# Fitting a helical minibinder to a Pectinatus excisionase family protein

How do you cover an oily patch without stranding the charges around it? This site, on an excisionase family DNA binding protein from Pectinatus, mixes leucines and aromatic rings with glutamates and lysines, which are costly to pull out of water.

Target sequence: MKFLTPQQVADMLQVDCDTIIAWLKQNKLPAVKIGDVWRIEEERLQNYLQQELDKNSIEEKYADYEDNVIPKKGRRGRKPTGKYDGLKEVLKNTKGKLINMTFAEVQDHMGDSLPQSAYRLRPWWANDYTHSQARAWLHSGWETRNVDLKNHKVTFERIKK

Starting binder, 87 residues: HRSREELREELRRLRKQLRLAERLFRRVFRIFQRFMRRNRDRDDDDDDDDKEDFEDIKKDFEDAMLMLRLLMMFLIMRMRRVKQEMQ

Structure prediction before any mutation:
């Protein structure tokens, strides 16, 4: 059984050790903390990374960013827009502390359809910065407070500063 | 004691996994380059939320590419160990 320190992993990747420490604090890598010292078991780390590749976690993140950064159609006469930019703009310009929206209203603001995951999966609406849709409401100053998948409704609450 | 045939099969599996990881890395890298190009001419009037969004996305790309590099390094190391055991 071989253990690695965060510095050893950073050296392998030729990055600052603070990058690896941040990953450990975010639970992006399996490790144990004994006192103030992180220990990374080499075989467990490799198995974890392999599982992430096999589960398509990186592929899913990659596909999400492709939708947000690549123009969808002809570039002449059209400005590139993110799928959720319309929702972001509406929320930025909305006053009040609570907003109730139907999924149909969300789609109207987007000018596009919601994915099936939005209708089926409560985690799709989570306030998670790794999700492009969540960045739209989080960076406009709002969080989801409640989601009703049965009635296709979502409640946004203004983030206090 | 693993048989020579078991070692050959493990080596084939590891080679396939390495090629997949390399392919994903190249795809992520191409999309990252497009992302950076689209955001090269950001306006000074961008609000703080748009600047945070850019940095969050950039960070996610960089982390994904680093994790794929780490996986590829471990796959290469494991392939080397299998080849040594076959000797």
């Amino acid at each position: 059984m071989k253990f690695l320190t965060p510095q050893q992993v950073a050296d392998m990747l030729q990055v600052d050790c603070d990058t690896i420490i941040a990953w450990l604090k975010q639970n992006k890598l399996p490790a144990v903390k004994i006192g103030d010292v992180w220990r990374i078991e080499e075989e467990r780390l490799q198995n974890y990374l392999q599982q992430e590749l096999d589960k398509n976690s990186i592929e899913e993140k990659y596909a999400d960013y492709e939708d947000n950064v690549i123009p969808k159609k002809g570039r002449r006469g059209r400005k590139p827009t993110g799928k959720y930019d319309g929702l972001k703009e509406v929320l930025k310009n909305t006053k009040g502390k609570l907003i109730n929206m139907t999924f149909a209203e969300v789609q109207d603001h987007m000018g596009d359809s919601l994915p099936q995951s939005a209708y089926r999966l409560r985690p799709w609406w989570a306030n998670d910065y790794t999700h492009s849709q969540a960045r739209a409401w989080l960076h406009s100053g709002w969080e989801t407070r409640n989601v009703d998948l049965k009635n296709h409704k979502v409640t946004f609450e203004r983030i206090k500063k | 004691h693993r048989s020579r045939e078991e070692l050959r099969e493990e080596l084939r599996r590891l080679r396939k996994q390495l090629r997949l990881a390399e392919r994903l890395f190249r795809r992520v890298f191409r999309i990252f380059q497009r992302f950076m190009r689209r955001n090269r001419d950001r306006d000074d009037d961008d609000d703080d939320d748009d600047k945070e969004d850019f940095e969050d996305i950039k960070k996610d790309f960089e982390d994904a590419m680093l994790m794929l590099r780490l996986l590829m390094m471990f796959l290469i190391m494991r392939m080397r160990r299998v080849k040594q055991e076959m000797q």

All structures and outcomes here come from computation, not from measured binding. Each step mutates the parent sequence, the best binder so far, and its mutations are kept only if the modelled interface improves.

## Step 1: p.Glu52Arg/p.Leu68Ile

Binder Glu52 has no steady contact, while Leu68 rests on target Ile58. What do a charge reversal and a leucine isomer do?

Result: The modelled interface is about the same. Neither new residue holds a contact, suggesting that this touch on Ile58 is dispensable.

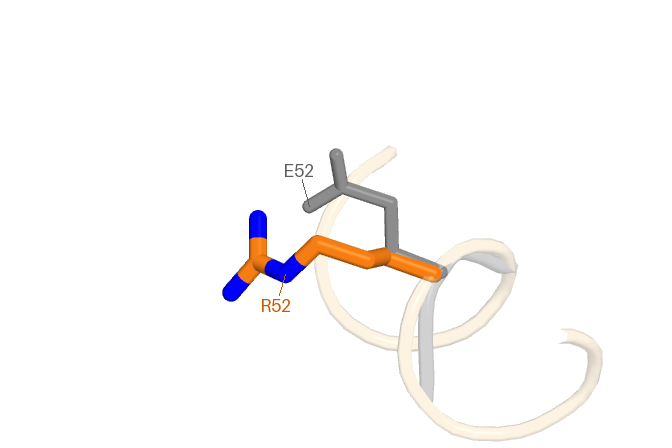
p.Glu52Arg, with the old side chain gray and the new orange; target residues, blue in other close-ups, are too distant to appear. Here and below, any dashes link polar atoms that lie close in one sampled model; the text counts only contacts that most of the models share.

## Step 2: p.Ala21Gln/p.Val28Phe

Binder Ala21 and Val28 graze target Leu53 and Tyr62, respectively. What if both grow?

Result: The modelled interface deteriorates. Phe28 settles against Tyr62, but Gln21 gains little and binder Leu24 loses Leu53. The added bulk may disturb neighbouring packing.

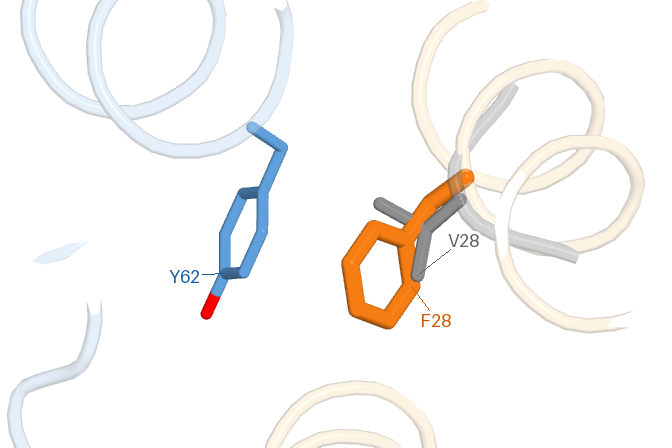
p.Val28Phe beside target Tyr62.

## Step 3: p.Leu71Val

Binder Leu71 lies against target Leu49 and Leu53. Does its length matter?

Result: Little changes in the modelled interface. Valine reaches both leucines, so a smaller nonpolar group seems sufficient.

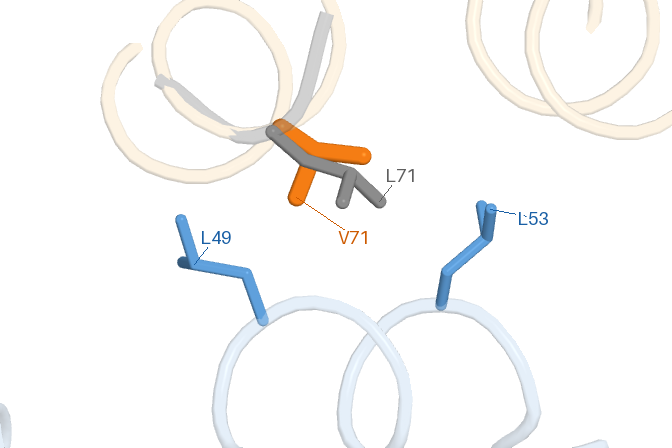
p.Leu71Val with target Leu49 and Leu53.

## Step 4: p.Met67Val/p.Leu75Phe

Binder Met67 meets target Trp23 and Lys28, while Leu75 skims target Gln46 and Gln50. What if one shrinks and the other grows?

Result: The modelled interface deteriorates sharply. Val67 touches target Leu49 instead, and Phe75 remains peripheral. Lost packing around Trp23 may contribute, though neither mutation is tested alone.

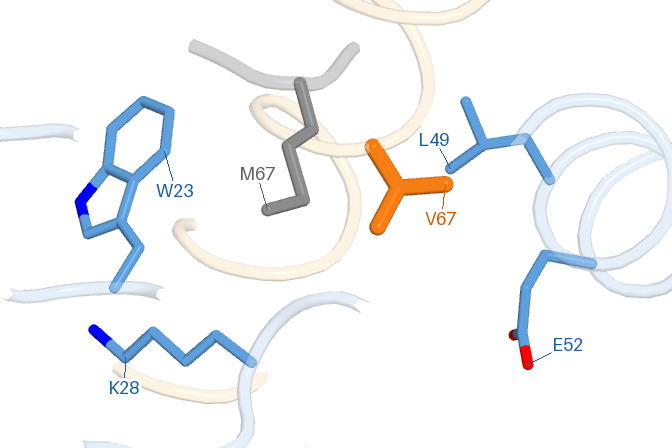
p.Met67Val among target Trp23, Lys28, Leu49 and Glu52.

## Step 5: p.Arg38Ala/p.Arg78Leu

Binder Arg38 leans on target Val69, and Arg78 brushes target Gln46. How do nonpolar replacements fare?

Result: The modelled interface deteriorates. Both contacts persist, and although binder Phe74 loses target Met12, the cause is unclear.

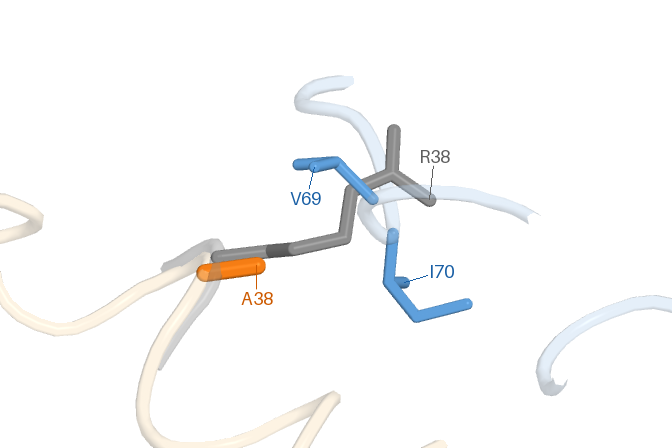
p.Arg38Ala near target Val69 and Ile70.

## Step 6: p.Asp47Ala/p.Leu66Phe

Binder loop residue Asp47 has no steady partner; Leu66 nestles among target Leu13, Val15 and Trp23. What follows from trimming one and making the other aromatic?

Result: There is a large deterioration in the modelled interface. Ala47 stays unengaged, Phe66 loses Val15, and binder Met67 leaves target Trp23 and Lys28. The ring may fit this patch poorly.

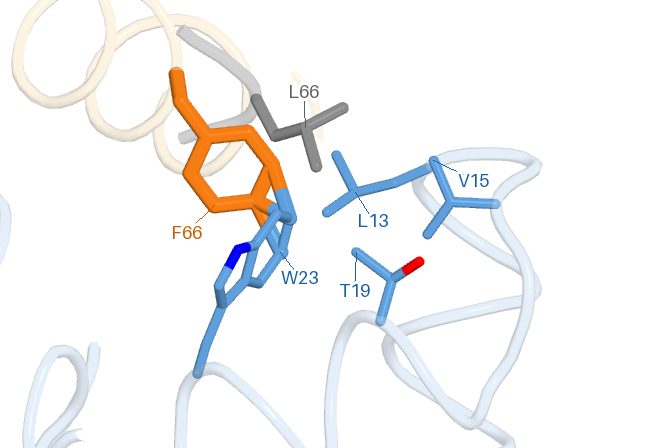
p.Leu66Phe with target Leu13, Val15, Thr19 and Trp23.

## Step 7: p.Ile57Asp/p.Met67Phe

Binder Ile57 touches target Tyr65, and Met67 touches target Trp23 and Lys28. How are an acid and a ring received?

Result: The modelled interface holds roughly level. In a shifted pose, Asp57 hydrogen-bonds to target Ser117, and Phe67 meets target Leu49, Glu52 and Ile58. New contacts may offset those lost.

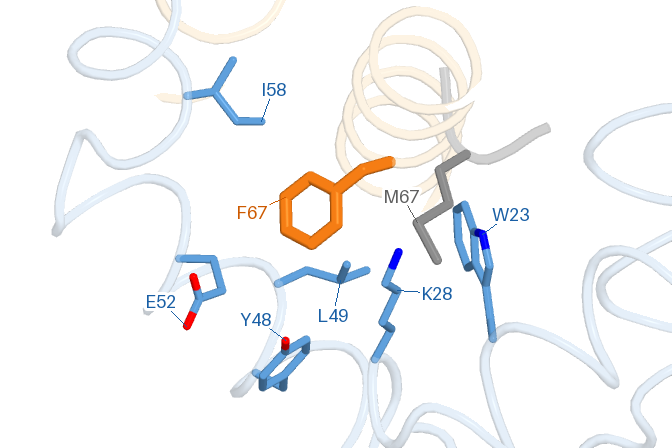
p.Met67Phe with target residues including Trp23, Leu49 and Ile58.

## Step 8: p.Leu24Lys/p.Arg27Lys/p.Arg69Tyr

Binder Leu24 contacts target Leu53 and Glu59, Arg27 forms salt bridges with target Glu59 and Glu66, and Arg69 hydrogen-bonds to the target's Leu13 backbone. What happens when all three change?

Result: The modelled interface deteriorates severely. The binder can no longer be placed reliably, so there are no contacts to interpret.

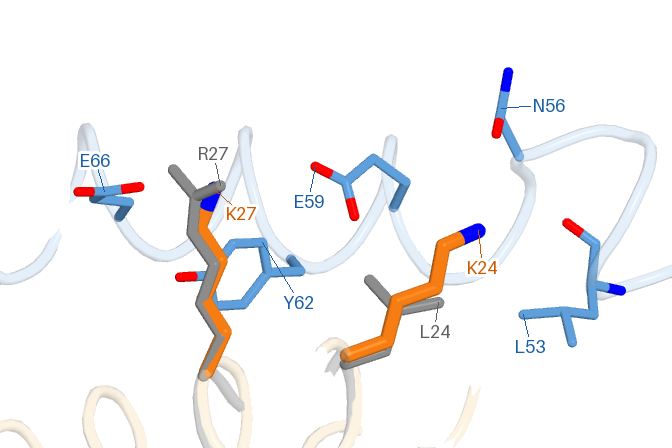
p.Leu24Lys/p.Arg27Lys overlaid on the earlier pose, near target Leu53, Glu59 and Glu66.

## Step 9: p.Ala21Gly/p.Leu66Phe/p.Arg69Tyr

Binder Ala21 grazes target Leu53, while Leu66 and Arg69 engage the patch around target Leu13. What do a glycine and two rings bring?

Result: The modelled interface deteriorates. The pose moves, Gly21 holds no contact, and both rings meet target Val15. Losing Arg69's hydrogen bond may hurt, as may glycine's tendency to loosen helices.

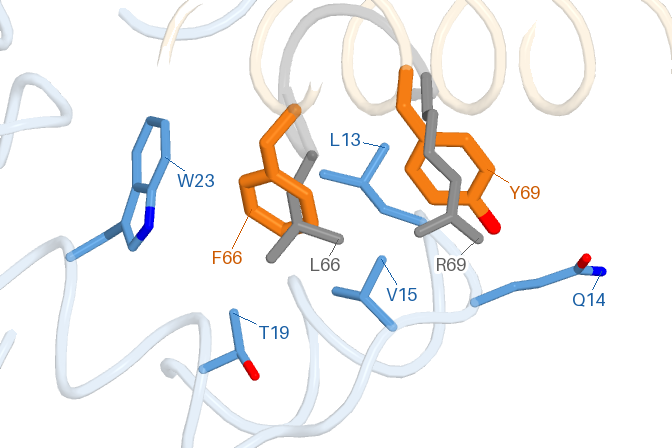
p.Leu66Phe/p.Arg69Tyr around target Leu13, Val15, Thr19 and Trp23.

## Step 10: p.Arg34Tyr

Binder Arg34 lacks a steady partner. Does tyrosine make a difference?

Result: The modelled interface is essentially no better or worse. The pose shifts and Tyr34 just reaches target Val69, which binder Arg38 releases.

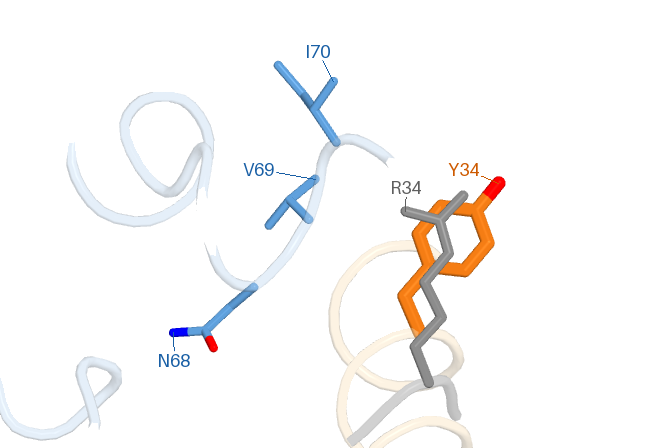
p.Arg34Tyr near target Asn68, Val69 and Ile70.

## Step 11: p.Phe74Leu

Binder Phe74 contacts target Leu4, Met12, Glu42, Leu45, Gln46 and Leu49. How does a smaller hydrophobic residue compare?

Result: The modelled interface improves, and this becomes the parent sequence. Leu74 gives up Leu4 and Leu49, while binder Leu70 gains Leu45 and binder Phe35 gains target Ile70. Leucine may let the helix seat more comfortably despite touching fewer residues itself.

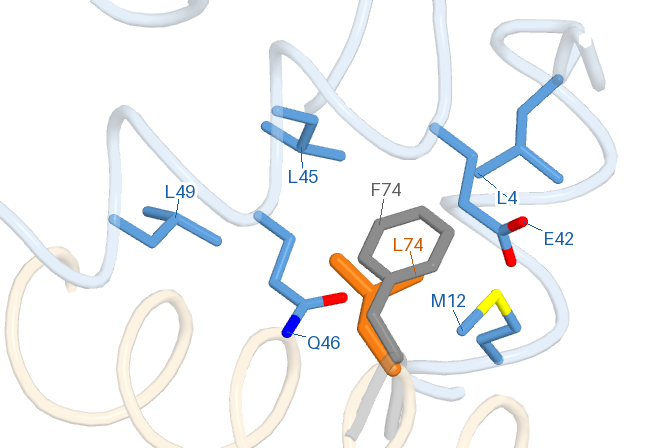
p.Phe74Leu with target Leu4, Met12, Glu42, Leu45, Gln46 and Leu49.

## Step 12: p.Leu70Arg/p.Leu75Phe/p.Arg81Met

Binder Leu70 sits among target Val9, Met12, Leu13, Leu45 and Leu49. Leu75 touches target Gln46, and Arg81 pairs with target Glu42. What does relocating a charge and adding a ring do?

Result: The modelled interface deteriorates greatly. In a shifted pose, Arg70 pairs with target Glu52, Phe75 meets target Leu53 and Ile58, and Met81 touches Glu42 without a salt bridge. Arginine's poor match to the oily cluster is a plausible cause, though not an isolated one.

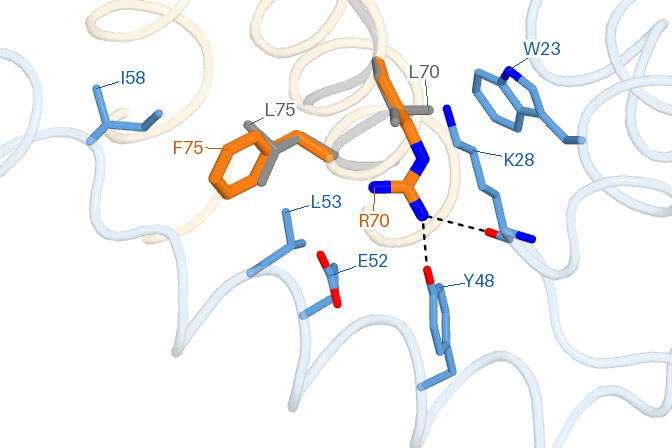
p.Leu70Arg/p.Leu75Phe with target residues including Trp23, Glu52, Leu53 and Ile58.

## Step 13: p.Leu20Gln/p.Asp49Glu

Binder Leu20 and Asp49 lightly touch target Gln50 and Lys83, respectively. What comes of an amide and a longer acid?

Result: The modelled interface improves, and both mutations join the parent sequence. Neither new residue has a steady partner. Binder Leu24 trades target Leu53 for Asp54 and Lys55, but the contacts offer no clear explanation.

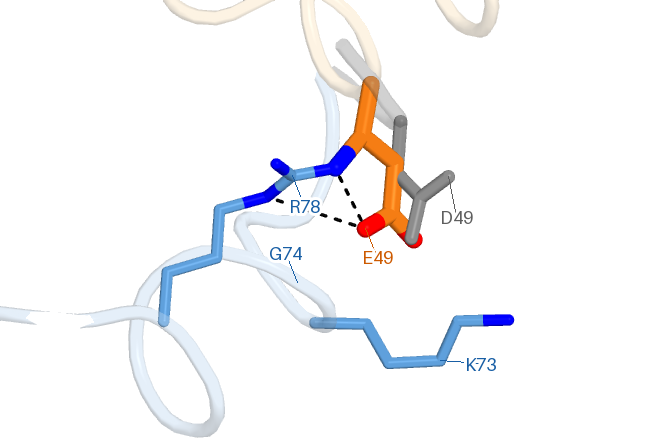
p.Asp49Glu with target Lys73, Gly74 and Arg78.

## Step 14: p.Arg81Lys

Binder Arg81 lies against target Lys2 and forms a salt bridge with target Glu42. Are the two basic side chains interchangeable?

Result: With lysine, the modelled interface deteriorates. The salt bridge survives, but the Lys2 contact goes, as does binder Asp63's hydrogen bond to target Trp23. Arginine's reach and flat end group probably matter beyond its charge.

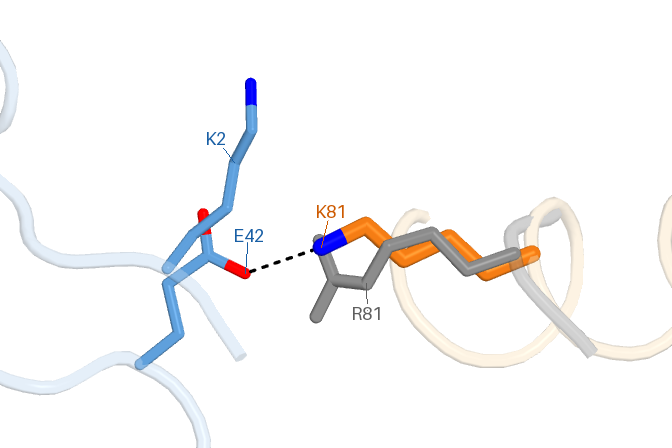
p.Arg81Lys beside target Lys2 and Glu42.

## Step 15: p.Asp41Gly/p.Met73Ile

Binder Asp41 is an unengaged loop residue, and Met73 rests on target Met12. What do a looser loop and a branched side chain change?

Result: The modelled interface fares about equally. The pose shifts, Gly41 brushes target Lys72, and Ile73 keeps Met12, which seems to accept either nonpolar partner.

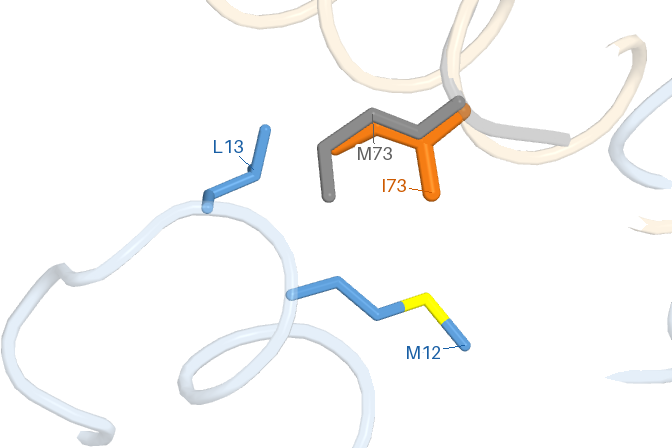
p.Met73Ile next to target Met12 and Leu13.

## Step 16: p.Phe61Leu/p.Arg78His

Binder Phe61 contacts target Tyr62 and Tyr65, while Arg78 hydrogen-bonds to target Gln46. What if both become more compact?

Result: The modelled interface improves, giving a new parent sequence. Leu61 and His78 keep those partners, and binder Arg34 gains a salt bridge to target Asp67. Making the same contacts with less bulk may ease the fit elsewhere.

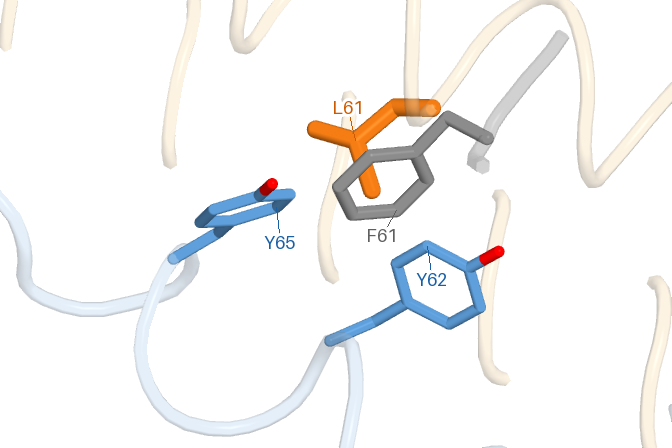
p.Phe61Leu against target Tyr62 and Tyr65.

## Step 17: p.Leu24Ala/p.Asp50Glu/p.Ile57Arg

Binder Leu24 touches target Asp54 and Lys55, Asp50 touches target Ile70, and Ile57 touches target Tyr65. How does shortening one and lengthening two play out?

Result: All three enter the parent sequence, as the modelled interface improves. Ala24 meets target Ile58, Glu50 reaches target Lys72, and Arg57 keeps Tyr65. Binder Gln20 now hydrogen-bonds to target Gln50 and Asp54, perhaps because alanine makes room, though no single mutation can be credited.

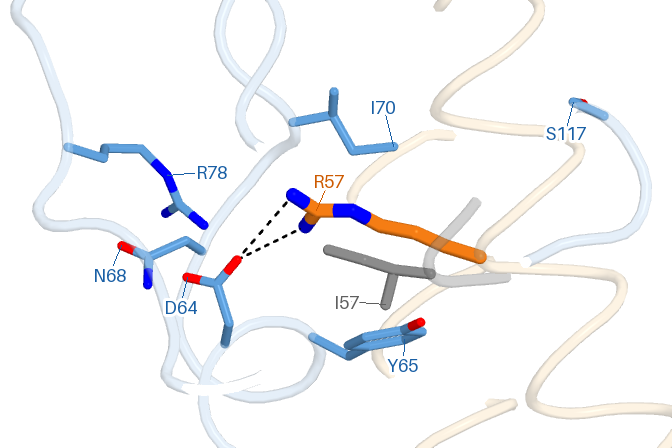
p.Ile57Arg with target residues including Asp64, Tyr65 and Ile70.

## Step 18: p.Ala24Phe/p.Arg42Val

Binder Ala24 sits against target Ile58, and loop residue Arg42 hydrogen-bonds to the target's Ile70 backbone. What do two greasier side chains offer?

Result: The modelled interface deteriorates. Phe24 adds target Leu53, but Val42 has no steady contact. The lost hydrogen bond, crowding by the ring, or both may be responsible.

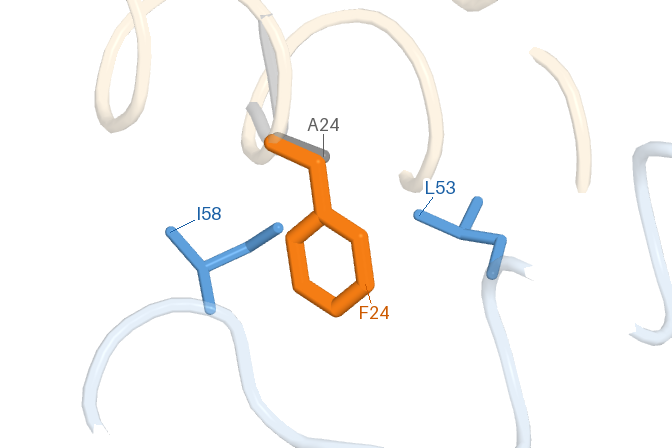
p.Ala24Phe beside target Leu53 and Ile58.

## What this target wants

The best design comes from step 17 and carries p.Leu20Gln/p.Leu24Ala/p.Asp49Glu/p.Asp50Glu/p.Ile57Arg/p.Phe61Leu/p.Phe74Leu/p.Arg78His. Its interface is confidently predicted and greatly improved over the starting model.

Final binder: HRSREELREELRRLRKQLRQAERAFRRVFRIFQRFMRRNRDRDDDDDDEEKEDFEDRKKDLEDAMLMLRLLMMLLIMHMRRVKQEMQ

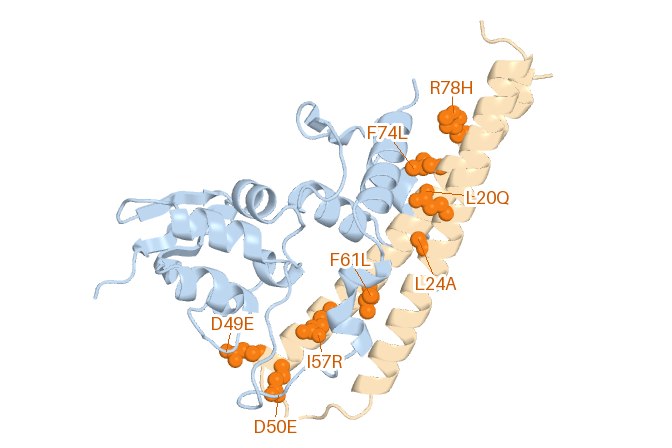
The final complex, with the target pale blue, the binder pale orange and the changed side chains as orange spheres.

The predictions favor a core of moderately sized aliphatic residues. Binder Leu66, Leu70 and Leu74 cover the patch around target Leu13, Trp23 and Leu45, with Met67 alongside, while Leu61 meets target Tyr62 and Tyr65. Binder positions 71 and 73 tolerate the nonpolar alternatives tried.

Around that core, they favor matched polar groups: binder Arg81 with target Glu42, His78 with target Gln46, Asp63 with target Trp23 and Lys28, Arg27 with target Glu59, and Arg42 with the target's Ile70 backbone. Binder Gln20 reaches target Gln50 and Asp54 with a small residue nearby at position 24.

The predictions disfavor lysine at binder position 81. Less certainly, because these mutations come in combinations, they disfavor arginine at 70, valine at 67, and aromatic rings at 24, 28, 66, 69 and 75. On this surface, modelled fit appears to count for more than side-chain size.